Q: The target is a WAPL domain-containing protein from rosids, possibly a single domain of it: MIVEAYSALLLAFLSTESRSIRNAIRDYLPKRDLAILVPVLDRFVAFHTTLNMIPPETHKAVMEVIESCKLP

The starting minibinder is: MEEIIKELVEFLKKFSKLDPNSDEYEYEEIVKLLKELEEIIEEKALEKLEDPELKKRIKLALGFMKDFIEFLEEELEKEKQ

Structure prediction before any mutation:
């Protein structure tokens, strides 16, 4: 879902501000794991790439934050 | 910042519980919700962030979201014709 995807994207970006904020986000997520955001964000990127609506700089930033969600 | 995190998580939870085949695909409701999400970030979150690189990335995401809202509004206008 697109609203879910944008919410996940913003949470993922916010999680890079500090370890404290990352842990707070983690505590509110199912299974306390940022990795749950990864499938949602992957689908989001694929959808918008198919529509050719994602600017290259934004695409790079999104891919980088997806990788950060995979880290502990 | 915790209040903002709670609001975003509530958006995530609300839509993660919805049936993927439900009528939630109405573009008018999606536009309304995305504008609410945009307002939360622009009015509440950006002023509380200290990392300038993160602020830049959030602004990129907001710009992309605004472009998508505009796309949906154009699609809604076509449906009225």
């Amino acid at each position: 879902m697109i609203v879910e995807a944008y919410s996940a994207l913003l949470l993922a970006f916010l999680s890079t501000e500090s370890r404290s904020i990352r842990n707070a986000i983690r505590d509110y997520l199912p299974k306390r794991d940022l990795a749950i955001l990864v499938p949602v964000l992957d689908r989001f990127v694929a959808f918008h790439t198919t529509l050719n609506m994602i600017p290259p700089e934004t695409h790079k930033a999104v891919m980088e934050v997806i990788e950060s969600c995979k880290l502990p | 910042m915790e209040e903002i995190i709670k609001e975003l998580v509530e958006f995530l939870k609300k839509f993660s519980k919805l049936d993927p085949n439900s009528d939630e695909y109405e573009y008018e409701e999606i536009v309304k919700l995305l504008k609410e999400l945009e307002e939360i970030i622009e009015e509440k979150a950006l002023e509380k962030l200290e990392d300038p690189e993160l602020k830049k990335r959030i602004k990129l995401a907001l710009g992309f979201m605004k472009d998508f809202i505009e796309f949906l509004e154009e699609e809604l206008e076509k449906e009225k014709q």

A: All structures and outcomes here come from computation, not experiment.

Q: The first trial is L8I/F15Y/I41V. Binder L8 touches target L10 and L11, F15 touches target V3 and E4, and I41 touches target L10. What happens?

A: The set is predicted to be advantageous and becomes the running best. I8 now meets target S7 and L11, Y15 keeps target V3, and V41 keeps target L10. The helices may fit together better, though no single substitution can be credited.

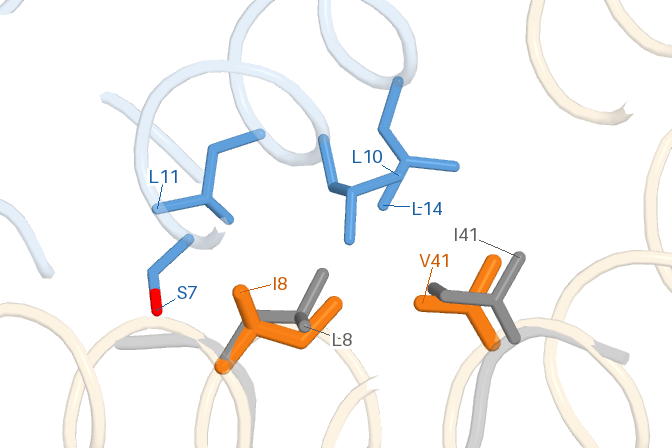
L8I and I41V near target S7, L10 and L11, with old side chains gray, new ones orange and target residues blue. Only one of the repeated predictions is pictured each time, with dashes for its possible hydrogen bonds; only those that persist from model to model count as bonds in the text.

Q: What about L12N/L49R/R57E? L12 lies against target E4, S7 and A8, and L49 against target L14 and E17. R57 touches target F13 and pairs with target E64.

A: This is predicted to be damaging and is dropped. N12 hydrogen-bonds to target S7 and the E4 backbone, R49 has no stable partner, and E57 keeps only target F13. The new bonds probably cannot repay the lost packing and salt bridge.

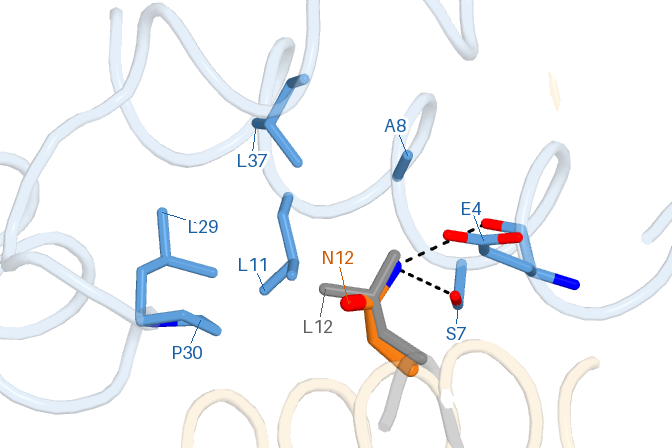
L12N beside target E4, S7 and A8.

Q: In E2K/R57K/F64Q, R57 changes alongside E2, which grazes target Y28, and F64, which sits among target Y6, F44, H48, M53, I54, P55 and T58. How does that fare?

A: Predicted to be advantageous, it becomes the running best. K2 grazes target A24 and Y28, while K57 preserves arginine's contacts. Q64 touches target Y6, H48 and T58, hydrogen-bonding to the target's M53 backbone and, through its own backbone, to Y6. This partly polar pocket may suit an amide, though F64Q is not tested alone.

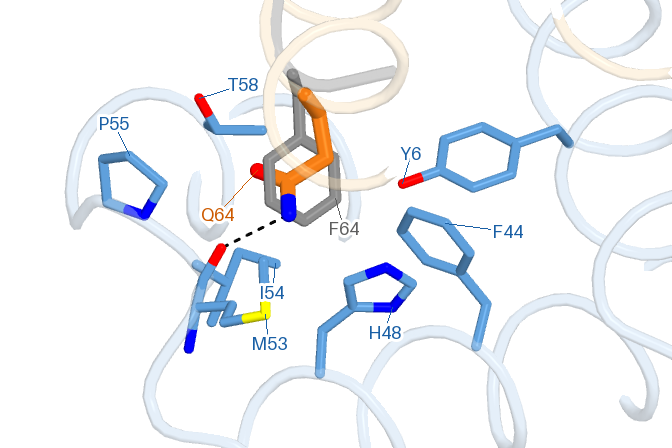
F64Q among target Y6, H48, M53 and T58.

Q: And E50D, where the binder's backbone hydrogen-bonds to target E17?

A: It is predicted to be tolerated, with no gain, so the running best stands. D50 keeps the bond, which needs no particular side chain, and holds a negative charge near that glutamate.

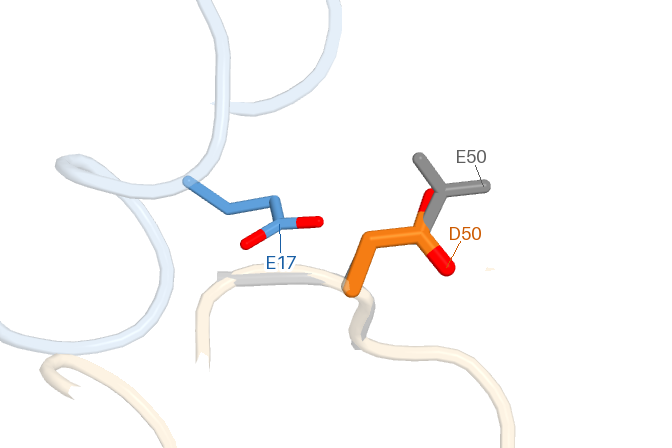
E50D beside target E17.

Q: Next is L12V/K56I/I58L. L12 contacts target E4, S7, A8 and L11, K56 pairs with target E57, and I58 meets target F13 and L14.

A: These are predicted to be tolerated but are not kept. V12 and L58 only brush the target, and I56 loses the salt bridge. The contacts do not explain why this costs so little.

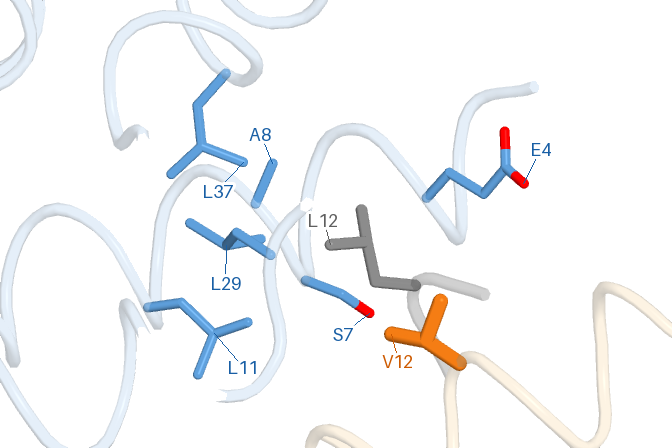
L12V near target E4, S7, A8 and L11.

Q: What of L37Y/E50P/I58Q? Binder L37 rests on target Y6, S7 and L10, E50 bonds to target E17, and I58 meets target F13 and L14.

A: The combination is predicted to be severely damaging, and no reliable complex emerges. Crowding by tyrosine, backbone strain from proline or burial of polar glutamine could each contribute.

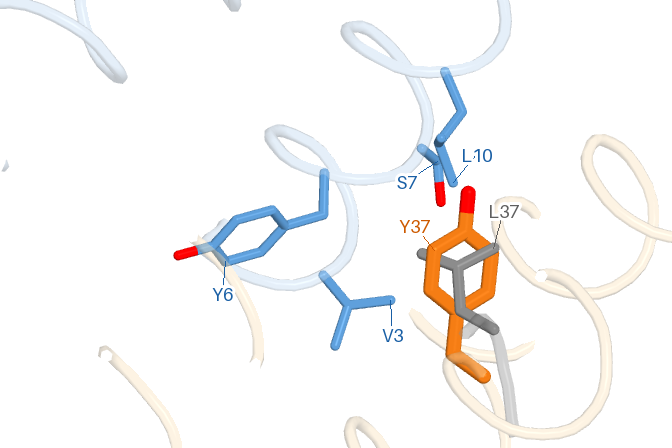
L37Y with target V3, Y6, S7 and L10.

Q: L49G/E50L/L54H changes residues around target E17, with L49 also touching target L14, and L54 target F13. What follows?

A: It is predicted to be damaging. H54 hydrogen-bonds to target E17 and the T16 backbone, but G49 loses contact and L50 trades its backbone bond for packing. Binder K57 also loses its salt bridge. These losses may outweigh the new bonds.

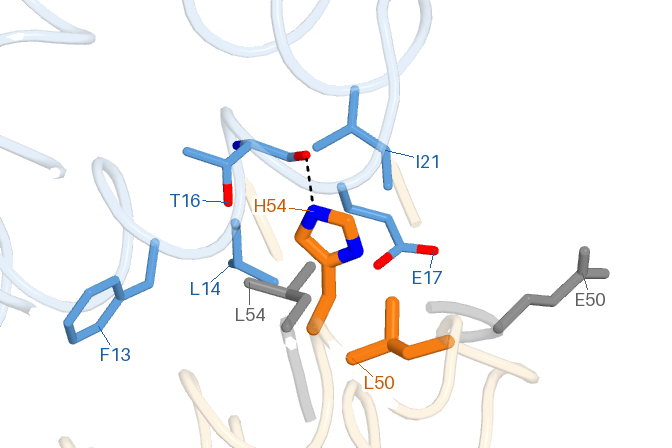
L54H and E50L near target F13, T16 and E17.

Q: How about K6L/L37H/L60M? K6 touches target Y28, L37 covers target Y6, S7 and L10, and L60 touches target E57.

A: This trial is predicted to be strongly damaging. L6 keeps its partner and M60 adds target T58 and A61, while H37 hydrogen-bonds to target S7 but leaves target Y6. A polar ring in a largely hydrophobic site is a plausible cause.

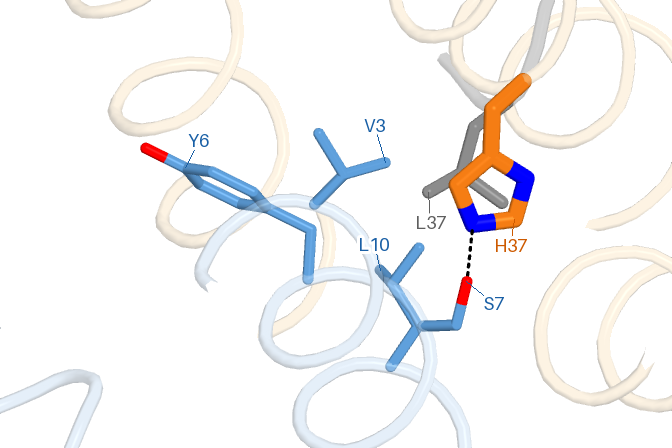
L37H facing target Y6, S7 and L10.

Q: And L49V/E50Q/K56L? L49 meets target L14 and E17, E50 bonds to that same glutamate, and K56 pairs with target E57.

A: They are predicted to be tolerated, leaving the running best unchanged. V49 makes lighter contact, Q50 retains the backbone bond, and L56 has no lasting partner. The salt bridge at binder position 56 again looks dispensable.

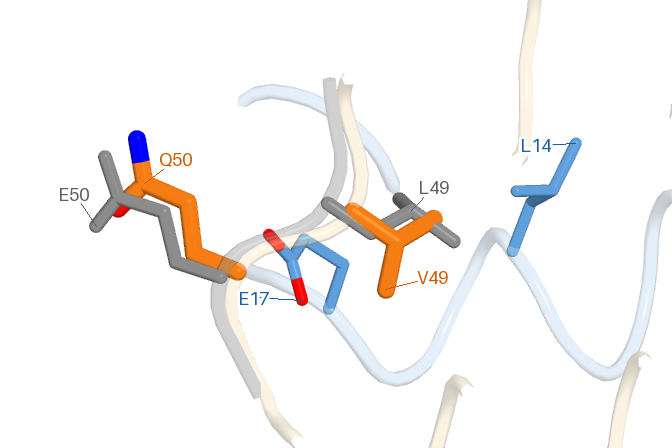
L49V and E50Q beside target L14 and E17.

Q: In L34M/L49I/D51E, L34 starts against target V3 and Y6, L49 against target L14 and E17, and D51 near that glutamate's like charge. Any difference?

A: Hardly any: the set is predicted to be tolerated and is not adopted. M34 keeps both partners, I49 keeps target L14, and E51 grazes target E17. Similar chemistry probably does similar work.

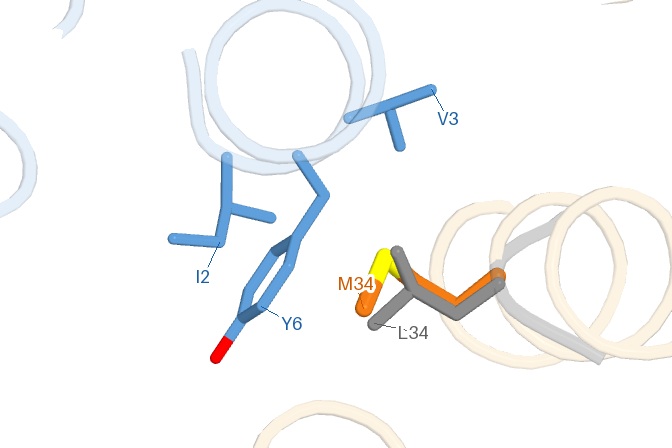
L34M near target I2, V3 and Y6.

Q: Binder S16 touches target E4. What does S16H do?

A: Histidine is predicted to be tolerated, without displacing the running best. It adds a hydrogen bond to target E4, perhaps worth little because water competes for it.

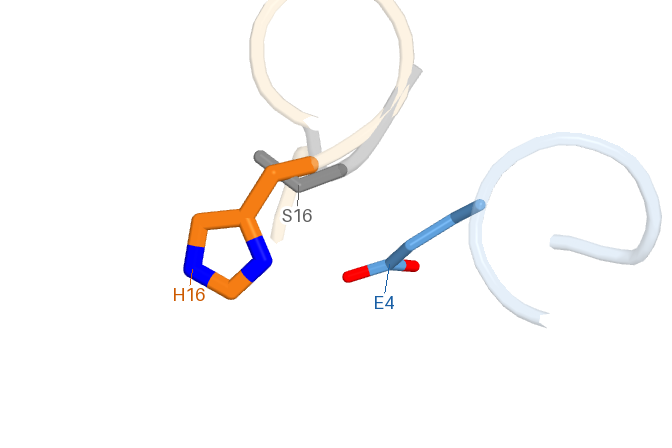
S16H beside target E4.

Q: Then comes I8Y/L37E/K57T. I8 touches target S7 and L11, L37 covers target Y6, S7 and L10, and K57 engages target F13 and E64.

A: Together they are predicted to be severely damaging, and the binder cannot be placed with confidence. Burying a charge at position 37 is one suspect, alongside tyrosine's bulk and the removal of lysine's charge.

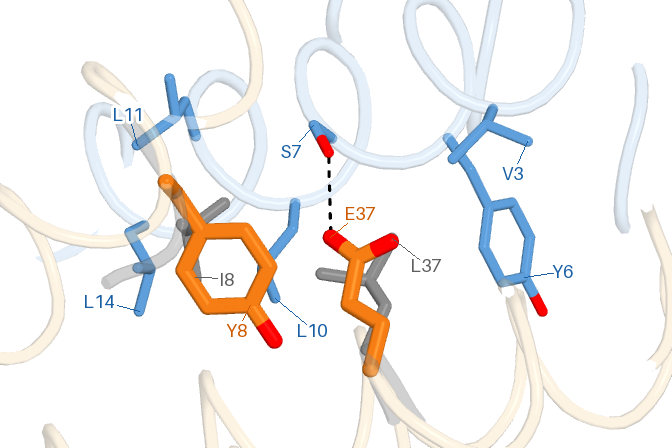
L37E and I8Y with target Y6, S7, L10 and L11.

Q: What about I5G/F11L/L54Y? I5 lies on target I25 and Y28, F11 brushes target V3 and S7, and L54 meets target F13 and E17.

A: This is also predicted to be highly damaging, with no trustworthy binding arrangement. Glycine removes a hydrophobic side chain and may loosen the first helix, though the other substitutions could share the blame.

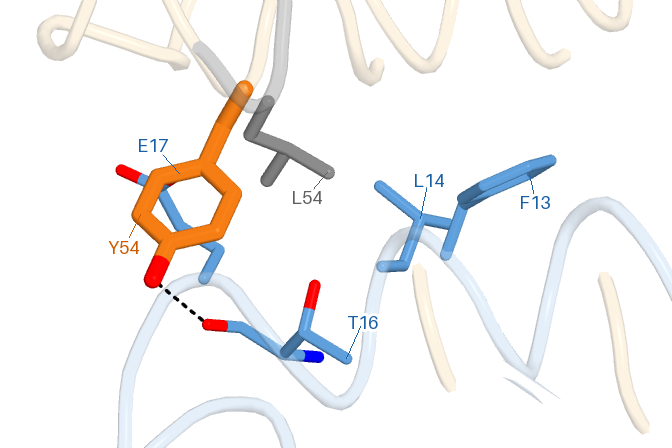
L54Y with target F13, L14, T16 and E17.

Q: And I5K alone, at that contact with target I25 and Y28?

A: Lysine is predicted to be strongly damaging. It merely grazes target A24, and binder I8 and L12 lose contacts too. Isoleucine likely anchors this helix on a hydrophobic patch ill suited to a charge.

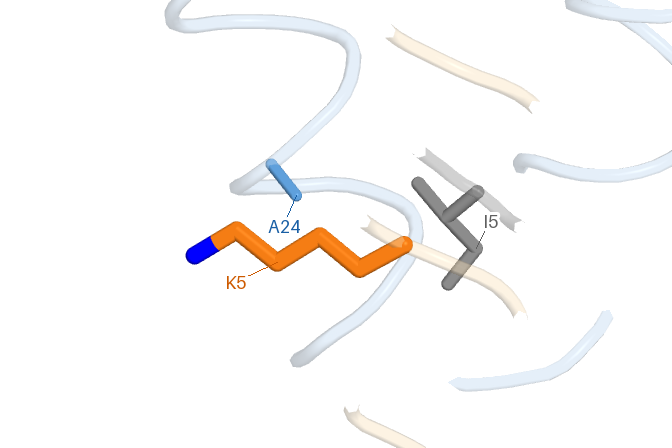
I5K near target A24, with the old binder overlaid on the new pose.

Q: Binder L18, in a loop, scarcely reaches target M1. How does L18M fare?

A: It is predicted to be tolerated but is not carried forward. M18 finds no consistent partner, suggesting a peripheral position.

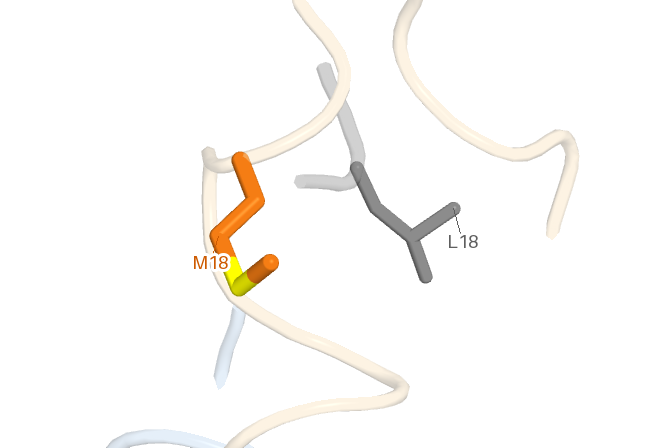
L18M, with the old binder overlaid on the new pose and no target residue close enough to draw.

Q: What of Q64Y? Q64 touches target Y6, H48 and T58, with hydrogen bonds to target Y6 and M53.

A: Tyrosine is predicted to be damaging. It recovers most of the original phenylalanine's contacts and hydrogen-bonds to target H48, but loses glutamine's bonds. Binder L12, L37 and I58 also shed contacts, so the ring may shift the binder unfavorably.

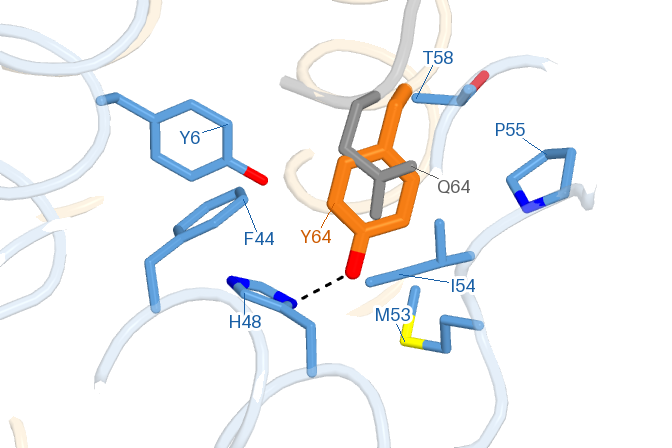
Q64Y among target Y6, F44, H48 and M53.

Q: Next is Y15V/L37F/D51E. Y15 touches target V3, L37 covers target Y6, S7 and L10, and D51 lies near target E17.

A: The trio is predicted to be damaging. V15 adds target M1 and E4, F37 keeps leucine's partners, and E51 presses against target E17. Aromatic bulk or charge repulsion might be responsible, and binder K6 and L12 lose packing as well.

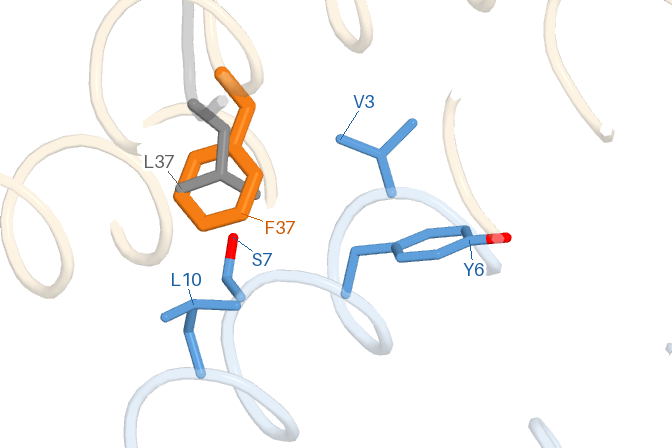
L37F facing target Y6, S7 and L10.

Q: Binder A61 touches target L9 and F13. What happens with A61L?

A: Leucine is predicted to be tolerated, and the running best keeps alanine. L61 adds target Y6 and L10, but binder Q64 loses its bond to target Y6 and its contact with target H48, possibly cancelling the gain.

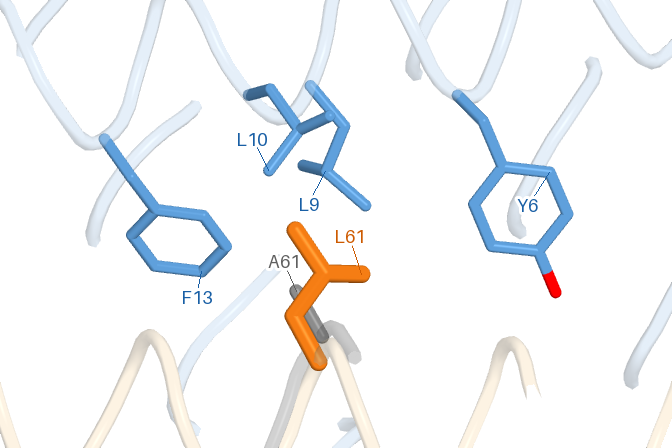
A61L among target Y6, L9, L10 and F13.

Q: And L54V, where leucine meets target F13 and E17?

A: Valine is predicted to be advantageous and joins the running best. It keeps target E17 and exchanges target F13 for T16. A compact side chain may fit more easily here, though the contacts alone do not settle why.

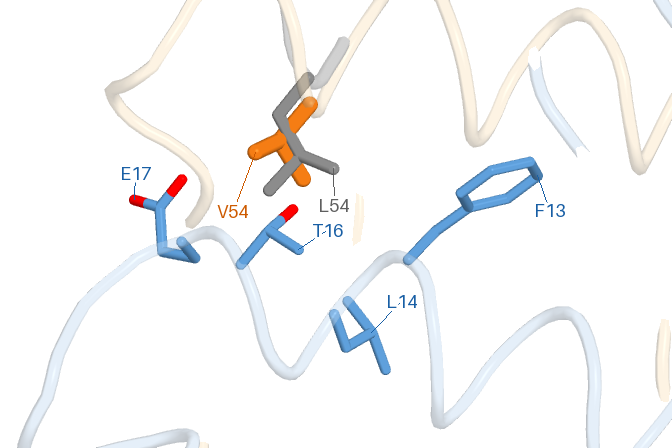
L54V near target F13, T16 and E17.

Q: Which design is best overall?

A: The one carrying E2K/L8I/F15Y/I41V/L54V/R57K/F64Q, predicted to be far better than the start: MKEIIKEIVEFLKKYSKLDPNSDEYEYEEIVKLLKELEEIVEEKALEKLEDPEVKKKIKLALGQMKDFIEFLEEELEKEKQ

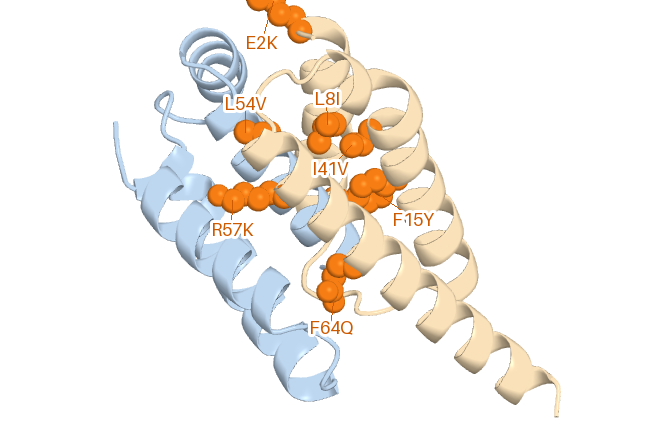
The final complex, with the target pale blue, the binder pale orange and side chains that differ from the start as orange spheres.

Q: What does this target want from a binder?

A: The predictions favor a hydrophobic face with moderately sized aliphatic residues at key sites. The clearest is binder I5, against target I25 and Y28. Leucine also seems preferred at binder position 37, against target Y6, S7 and L10, although its replacements always come with other substitutions. Binder I8, L12 and I58 extend this face, and the untested F68 and F71 cover target M53.

On the binder's third helix, the predictions favor compact valine at 54 and hydrogen-bonding glutamine over an aromatic ring at 64. A positive charge at 57, opposite target E64, may help. Binder positions 16, 18 and 56 look permissive.

The predictions argue against lysine at binder position 5 and, less directly, against rings or charges at 37 and rings at 54. Extra contacts or hydrogen bonds offer no assured gain, especially when they displace existing ones.